The target is PTS sugar transporter subunit IIA from Erysipelotrichaceae.

Target sequence: MKEMDMEKEKNLVFATQDGDVKAIEEMNDPVFAQKALGDGVCIVPSDNNVYSPIKGKLAVVADTKHAYGIIGEDELEVMIHVGIDSVELDGRGITSYVSVEENVEVGTLLCSIDFDVFKKENISTETAVVITNKDRFEIVSKNLGLAKAKENYIFQYKRK

Starting binder: DFVIYVKRRNPSDYKRQRIYARREGDRVYFRADNGFKFSASVDEAKEQLEAFLYVLGYEIIEQ

Structure prediction before any mutation:
Amino acid sequence: MKEMDMEKEKNLVFATQDGDVKAIEEMNDPVFAQKALGDGVCIVPSDNNVYSPIKGKLAVVADTKHAYGIIGEDELEVMIHVGIDSVELDGRGITSYVSVEENVEVGTLLCSIDFDVFKKENISTETAVVITNKDRFEIVSKNLGLAKAKENYIFQYKRK
Amino acid sequence: DFVIYVKRRNPSDYKRQRIYARREGDRVYFRADNGFKFSASVDEAKEQLEAFLYVLGYEIIEQ
């Protein structure tokens, strides 16, 4: 009982957005779908807020605000990439609330997106959440389907 | 240790920066002028750097 509860609550990555969680291979972006940046999931968001999936420190905040890299206390490296080819927005339609070196918790607001801008520019809102240091960590299970940000975990990992 | 020079892929934006690469054992640690940090295994470092730069909108400047 106690040991099972601790295992289920350890090494969790939480949903970054309200939305529909799919396997990363289903993302319509070959760089992510082929796991060039690591294994994970993609989320088709239903809401405009993007939250940190782990406790850690921001190591990357893209100049164009569409990508965030977070390093956890256990050295896990997670990347959140909002949209497909969203670098082309050049920051339009994305408001960032965080900076490199800032400490974050599960549920810290990273950015918000304007769906009307994404639609106007014909840019998908599909969001990748991947473990980038794949030589050190691997995913042991994924929770696909509908998720609520900050409340549902999207995958569990272990150190290799 | 070596330095990689990159620029924005957007032709109207000449924002350039340096990415410092430092090998420690089987890993490479990258740090950019703007403070970005990431790491990769030596075996995957080139491919992961290229993918990382691509999704962030950068390209490597060749000598």
């Amino acid at each position: 009982m106690k040991e099972m509860d601790m295992e289920k609550e350890k090494n969790l990555v939480f949903a970054t957005q309200d939305g529909d969680v799919k396997a990363i291979e289903e993302m319509n972006d070959p760089v992510f779908a082929q796991k060039a940046l690591g294994d994970g999931v993609c989320i088709v968001p239903s809401d405009n807020n993007v939250y940190s999936p782990i406790k850690g420190k921001l190591a990357v905040v893209a100049d164009t605000k569409h990508a965030y890299g977070i390093i956890g206390e256990d050295e896990l490296e997670v990347m959140i990439h909002v949209g497909i080819d969203s670098v082309e927005l050049d920051g339009r339609g994305i408001t960032s609330y965080v900076s490199v070196e800032e400490n974050v918790e599960v549920g810290t607001l990273l950015c918000s997106i304007d769906f009307d801008v994404f639609k106007k520019e014909n840019i998908s809102t599909e969001t990748a959440v991947v473990i980038t240091n794949k030589d050190r960590f691997e995913i042991v299970s994924k929770n696909l389907g509908l998720a609520k940000a900050k409340e549902n975990y999207i995958f569990q990992y272990k150190r290799k | 240790d070596f330095v990689i020079y990159v620029k924005r892929r957007n032709p109207s934006d000449y924002k350039r920066q340096r990415i410092y690469a430092r090998r420690e054992g089987d890993r490479v640690y990258f740090r950019a002028d703007n403070g970005f940090k990431f790491s990769a295994s030596v075996d995957e470092a080139k491919e992961q750097l290229e993918a990382f730069l691509y999704v962030l909108g950068y390209e490597i400047i060749e000598q």

All structures and binding outcomes here are computed predictions, not measurements.

## Round 1

Two replacements are made in the starting binder, the first reference: A to L at position 51 and L to G at 56. Both sit in the helix, A51 against target L37 and L56 grazing target A62, H66, A67 and V87. Predicted affinity falls sharply. L51 adds target A36, but binder E44 loses its salt bridge to target K134. Glycine may loosen the helix, although neither replacement is tested alone.

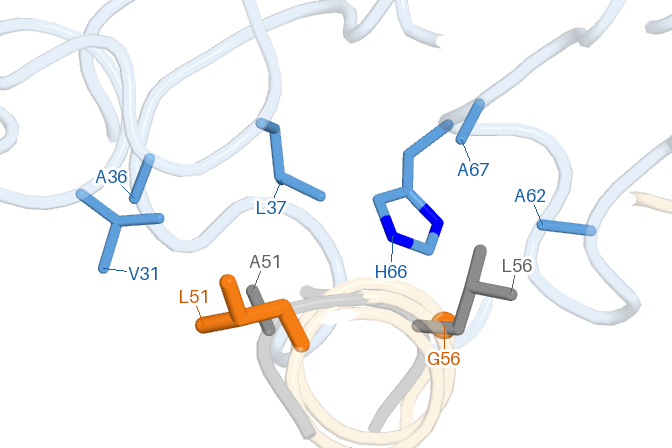
A51 to L and L56 to G (old gray, new orange), near target A36, L37 and H66 (blue). Each close-up shows one of several predicted models, with close polar atoms joined by dashes; the description keeps to bonds found in a majority of the models.

## Round 2

The binder's fourth strand takes F to N at position 36 and K to R at 37. F36 covers target V60, V61 and A62; K37 pairs backbones with target A59 and forms a salt bridge to E101. The variant outperforms in silico and becomes the reference. N36 hydrogen bonds to the backbone of target V61, while R37 keeps lysine's bonds and also leans on A59. Together they may secure the pairing of binder and target strands.

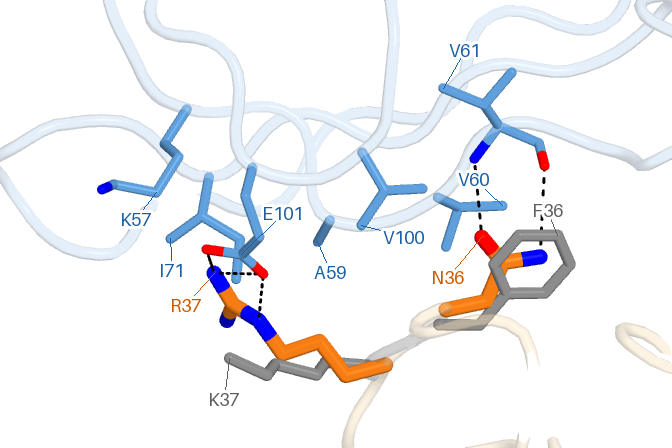
F36 to N and K37 to R, beside target A59, V60, V61 and E101.

## Round 3

Next come N to Q at position 36, beside target V60 and V61, and S to D at 41, against target D135. A weaker binder is expected. Q36 preserves asparagine's contacts, so repulsion between binder D41 and target D135 is the likelier cause.

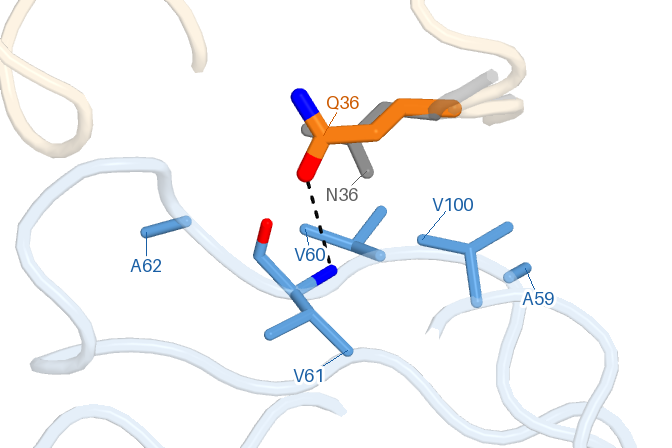
N36 to Q, near target V60 and V61.

## Round 4

R to L at position 37 alters the partner of target A59 and E101, and S to K at 41 that of target D135. Predicted affinity falls. K41 stays against D135, while L37 touches target V60 but loses both backbone pairing and salt bridge, probably a poor exchange.

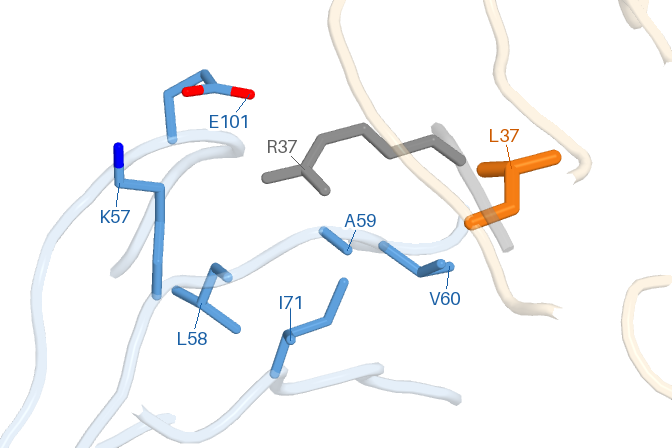
R37 to L, near target A59, V60 and E101.

## Round 5

N to M at position 36, by target V60 and V61, accompanies V to Y at 55, nestled against target F32, L37 and H81. By the model, binding is less likely. M36 lacks the hydrogen bond to V61, while Y55 adds target D29 and V31. Binder Y54 loses V31, suggesting that the new ring crowds this patch.

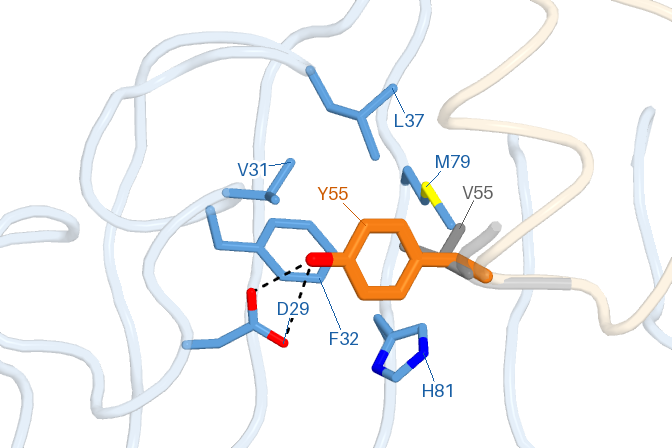
V55 to Y, among target D29, V31, F32 and H81.

## Round 6

The replacements are R to K at position 8, which forms a salt bridge with target D90, and R to T at 9, which brushes target V87. Predicted affinity is about unchanged, and the reference stays. Neither new residue holds a contact, so that bridge seems dispensable.

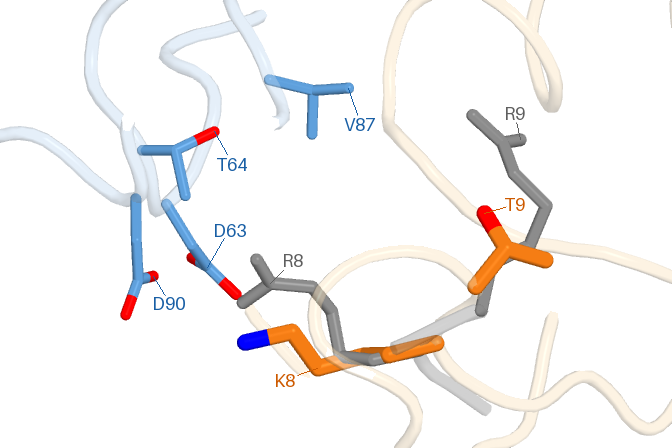
R8 to K and R9 to T, with target V87 and D90.

## Round 7

N to F at position 36 and R to Y at 37 put rings on the strand facing target A59, V60, V61 and E101. The pair underperforms in silico. F36 touches V60, and Y37 keeps the backbone pairing and adds target I71. Losing the polar links to V61 and E101 together may outweigh this packing.

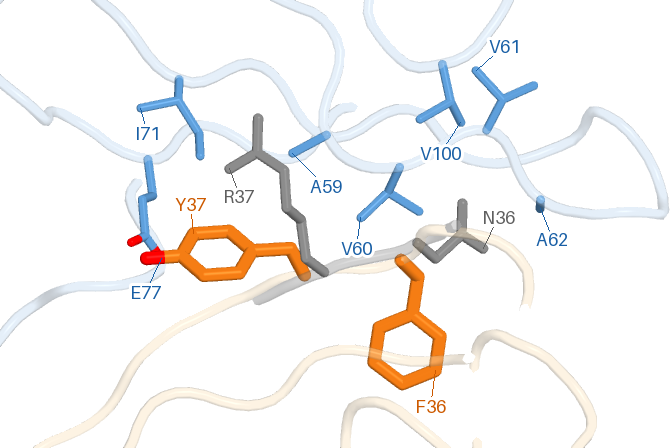
N36 to F and R37 to Y, near target A59, V60 and I71.

## Round 8

Q to H at position 17, faintly touching target D63, joins F to D at 52, which lies against target L37, M79 and T132. Predicted affinity drops. H17 has no lasting contact, and D52 only grazes L37. A short, charged side chain probably covers this largely nonpolar surface poorly.

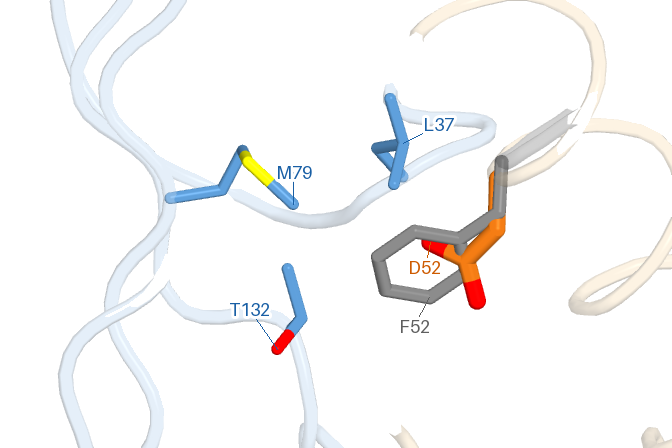
F52 to D, with target L37, M79 and T132.

## Round 9

F to R at position 52 addresses the same surface, alongside N to S at 36, next to target V60 and V61. The model rates binding about equally likely, leaving the reference in place. S36 retains V60; R52 reaches target L37 and hydrogen bonds to T132. Unlike aspartate, arginine may be long enough to stand in for the ring.

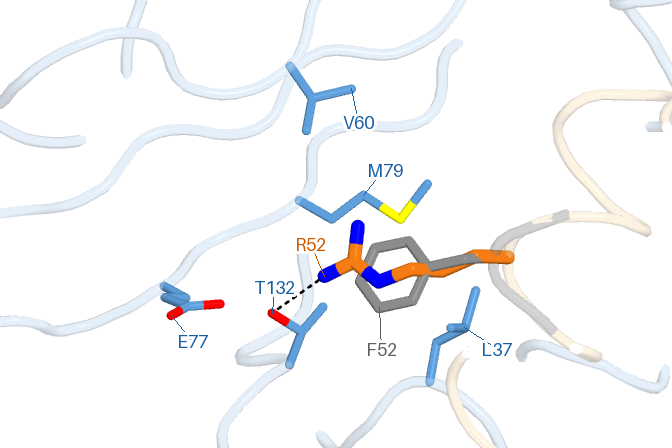
F52 to R, near target L37, M79 and T132.

## Round 10

R to H at position 8 changes the partner of target D90, and N to M at 36 that of target V60 and V61. Predicted affinity rises, making this the reference. M36 rests on V60. H8 only skims the target, but binder N10 and S12 now hydrogen bond to D90, and N10 also to the backbone of target V87. Since M36 also appears in the weaker variant of round 5, these loop bonds are a plausible explanation, though neither replacement is isolated.

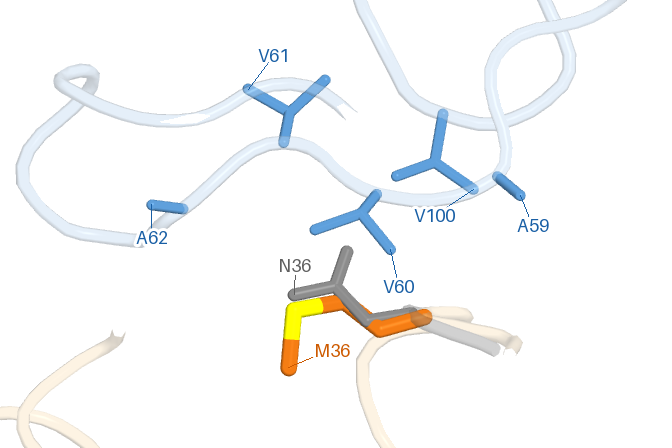
N36 to M, beside target V60 and V61.

## Round 11

N to F at position 10, bonded to target V87 and D90, is paired with Y to W at 54, against target V31. This design is expected to bind more weakly. F10 touches target V87 and E88 without hydrogen bonding, binder Y14 loses D90, and W54 hardly reaches V31. Disrupting the loop's polar network probably contributes.

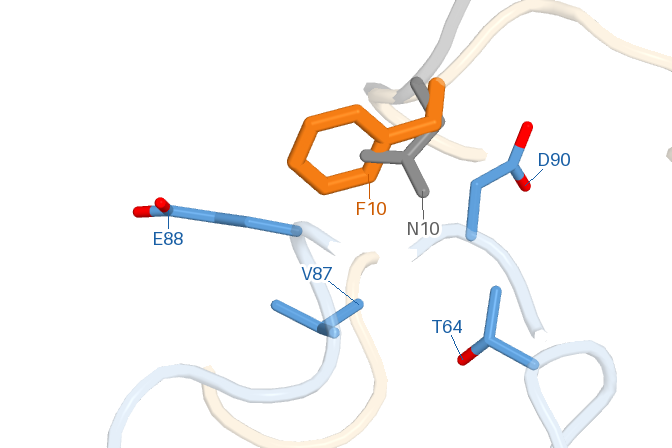
N10 to F, near target V87, E88 and D90.

## Round 12

Here the binder receives R to D at position 27 and R to Y at 37. R27 forms a salt bridge with target D135 but lies near positive R136; R37 engages target A59 and E101. Predicted affinity holds roughly level, and neither replacement is kept. Both bridges vanish, but Y37 preserves backbone pairing and adds target I71, while binder S41 hydrogen bonds to D135, perhaps compensating.

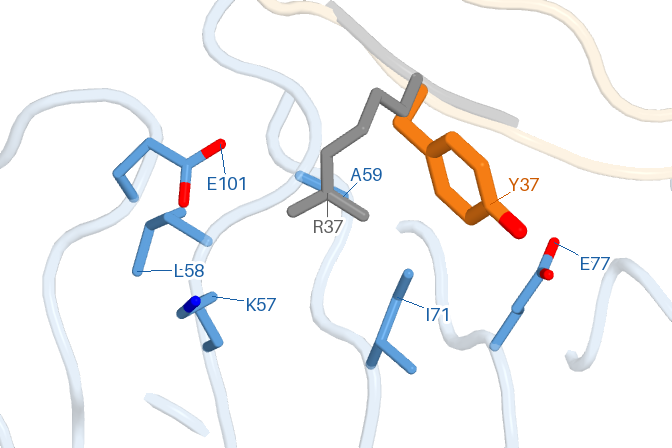
R37 to Y, with target A59, I71 and E101.

## Round 13

R to D at position 27, by target D135 and R136, returns with Y to A at 58, which hydrogen bonds to target D63. The variant underperforms heavily in silico. A58 makes no lasting contact, and binder N10 and S12 lose their bonds to target D90. Because D27 is tolerated in round 12, removing the tyrosine is the likelier cause.

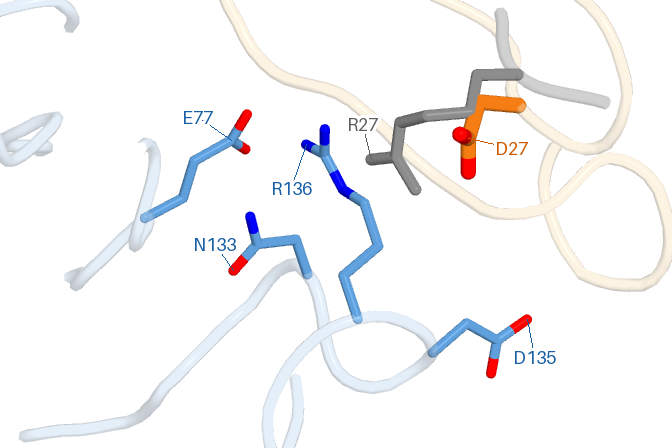
R27 to D, near target D135 and R136.

## Round 14

Two loop residues change, N to T at position 34 and G to N at 57, which lightly touch target D63 and V87 respectively. By the model, binding is far less likely. T34 loses contact and N57 settles against V87, while binder F52 and L56 lose target V60 and binder V55 loses target L37. Glycine may permit a turn that seats the helix, though T34 could also matter.

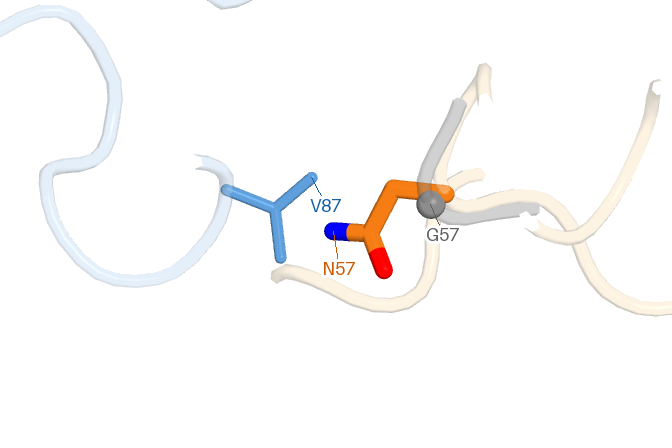
G57 to N, beside target V87.

## Round 15

Y to R at position 14 comes with I to V at 60. Y14 lies against target D63, T64 and D90, hydrogen bonding to the last; binder I60 has no persistent target partner. Predicted affinity declines. Neither new residue engages the target, which points to the loss of tyrosine's contacts.

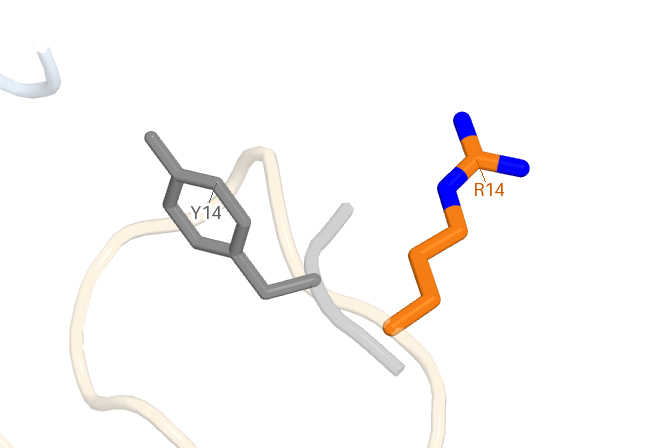
Y14 to R, with the old binder overlaid on the new pose.

## Round 16

M to F at position 36, on target V60, is combined with Y to W at 58, bonded to target D63. The expected result is a weaker binder. W58 loses that bond, and F36 now meets target L37 and M79, suggesting that the binder shifts without its tyrosine anchor.

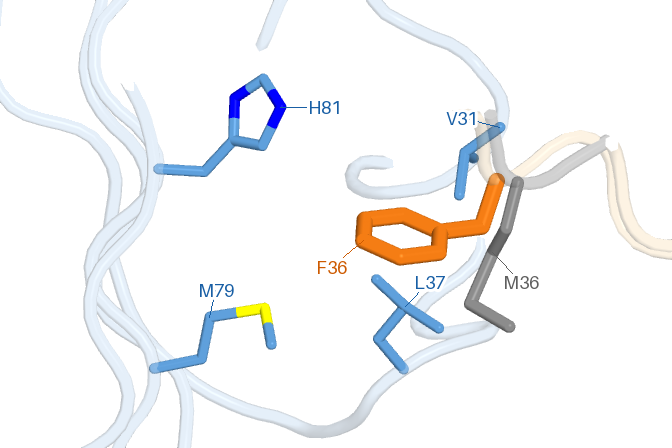
M36 to F near target L37 and M79, with the old binder overlaid on the new pose.

## Round 17

M to F at position 36, on target V60, now accompanies A to M at 51, on target L37. The variant performs about equally in silico and is not adopted. F36 spreads over target V60, V61, A62 and V100, while M51 adds target V31 and A36. This tolerance casts suspicion on W58 in round 16 and G56 in round 1.

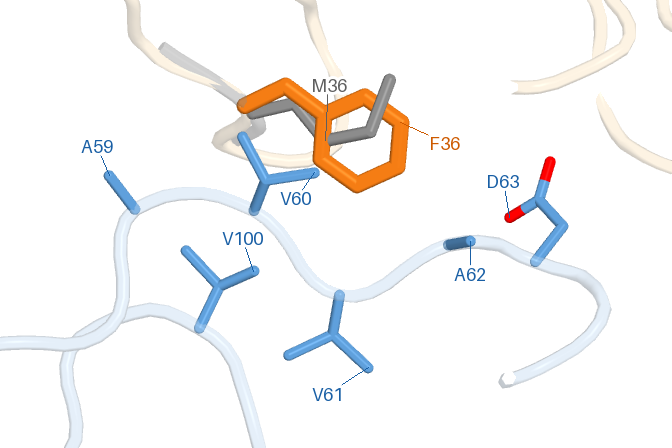
M36 to F, among target V60, V61, A62 and V100.

## Round 18

R to Q at position 37, facing target A59 and E101, joins S to R at 41, against target D135. Predicted affinity falls. Q37 keeps the backbone pairing but trades the salt bridge for a hydrogen bond, and R41 touches D135 without forming a bridge. The contacts do not settle which replacement is responsible.

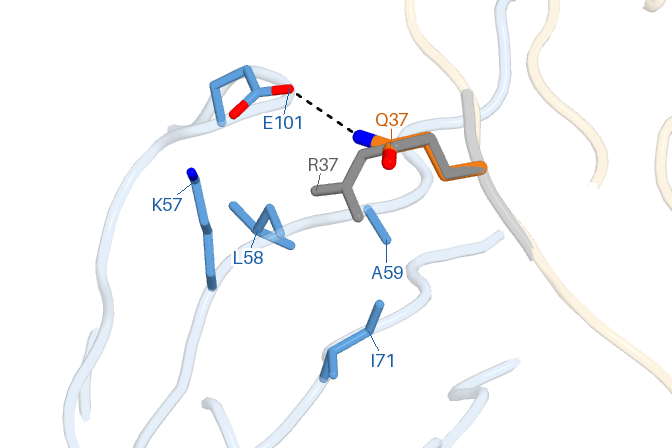
R37 to Q, near target A59 and E101.

## What the target wants

The best design comes from round 10, carrying R to H at position 8, F to M at 36 and K to R at 37. Its predicted affinity is far above the starting binder's, and its interface is modelled with confidence.

Final binder: DFVIYVKHRNPSDYKRQRIYARREGDRVYFRADNGMRFSASVDEAKEQLEAFLYVLGYEIIEQ

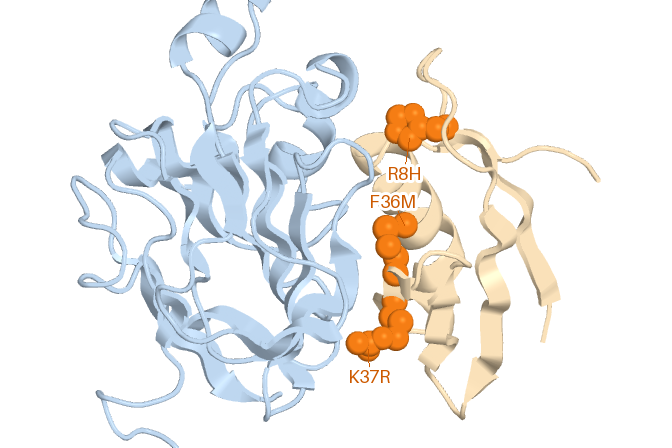
The final complex, with the target pale blue, the binder pale orange and the changed side chains as orange spheres.

The predictions favor a binder strand paired with target A59, with arginine at 37 reaching target E101 and a small, neutral serine at 41 beside target D135. Binder position 36 accepts several side chains against target V60. On the binder helix, F52, a compact V55 and L56 cover the nonpolar surface around target L37, V60 and M79, followed by glycine at 57. Hydrogen bonding side chains complete the interface: binder Y58 meets target D63, and binder N10, S12 and Y14 meet target D90.

Although paired replacements leave individual effects uncertain, the predictions argue against charge at binder position 41, aspartate at 52, tyrosine at 55, glycine at 56, and replacing N10, Y14, G57 or Y58. They favor preserving these features over simply adding bulk.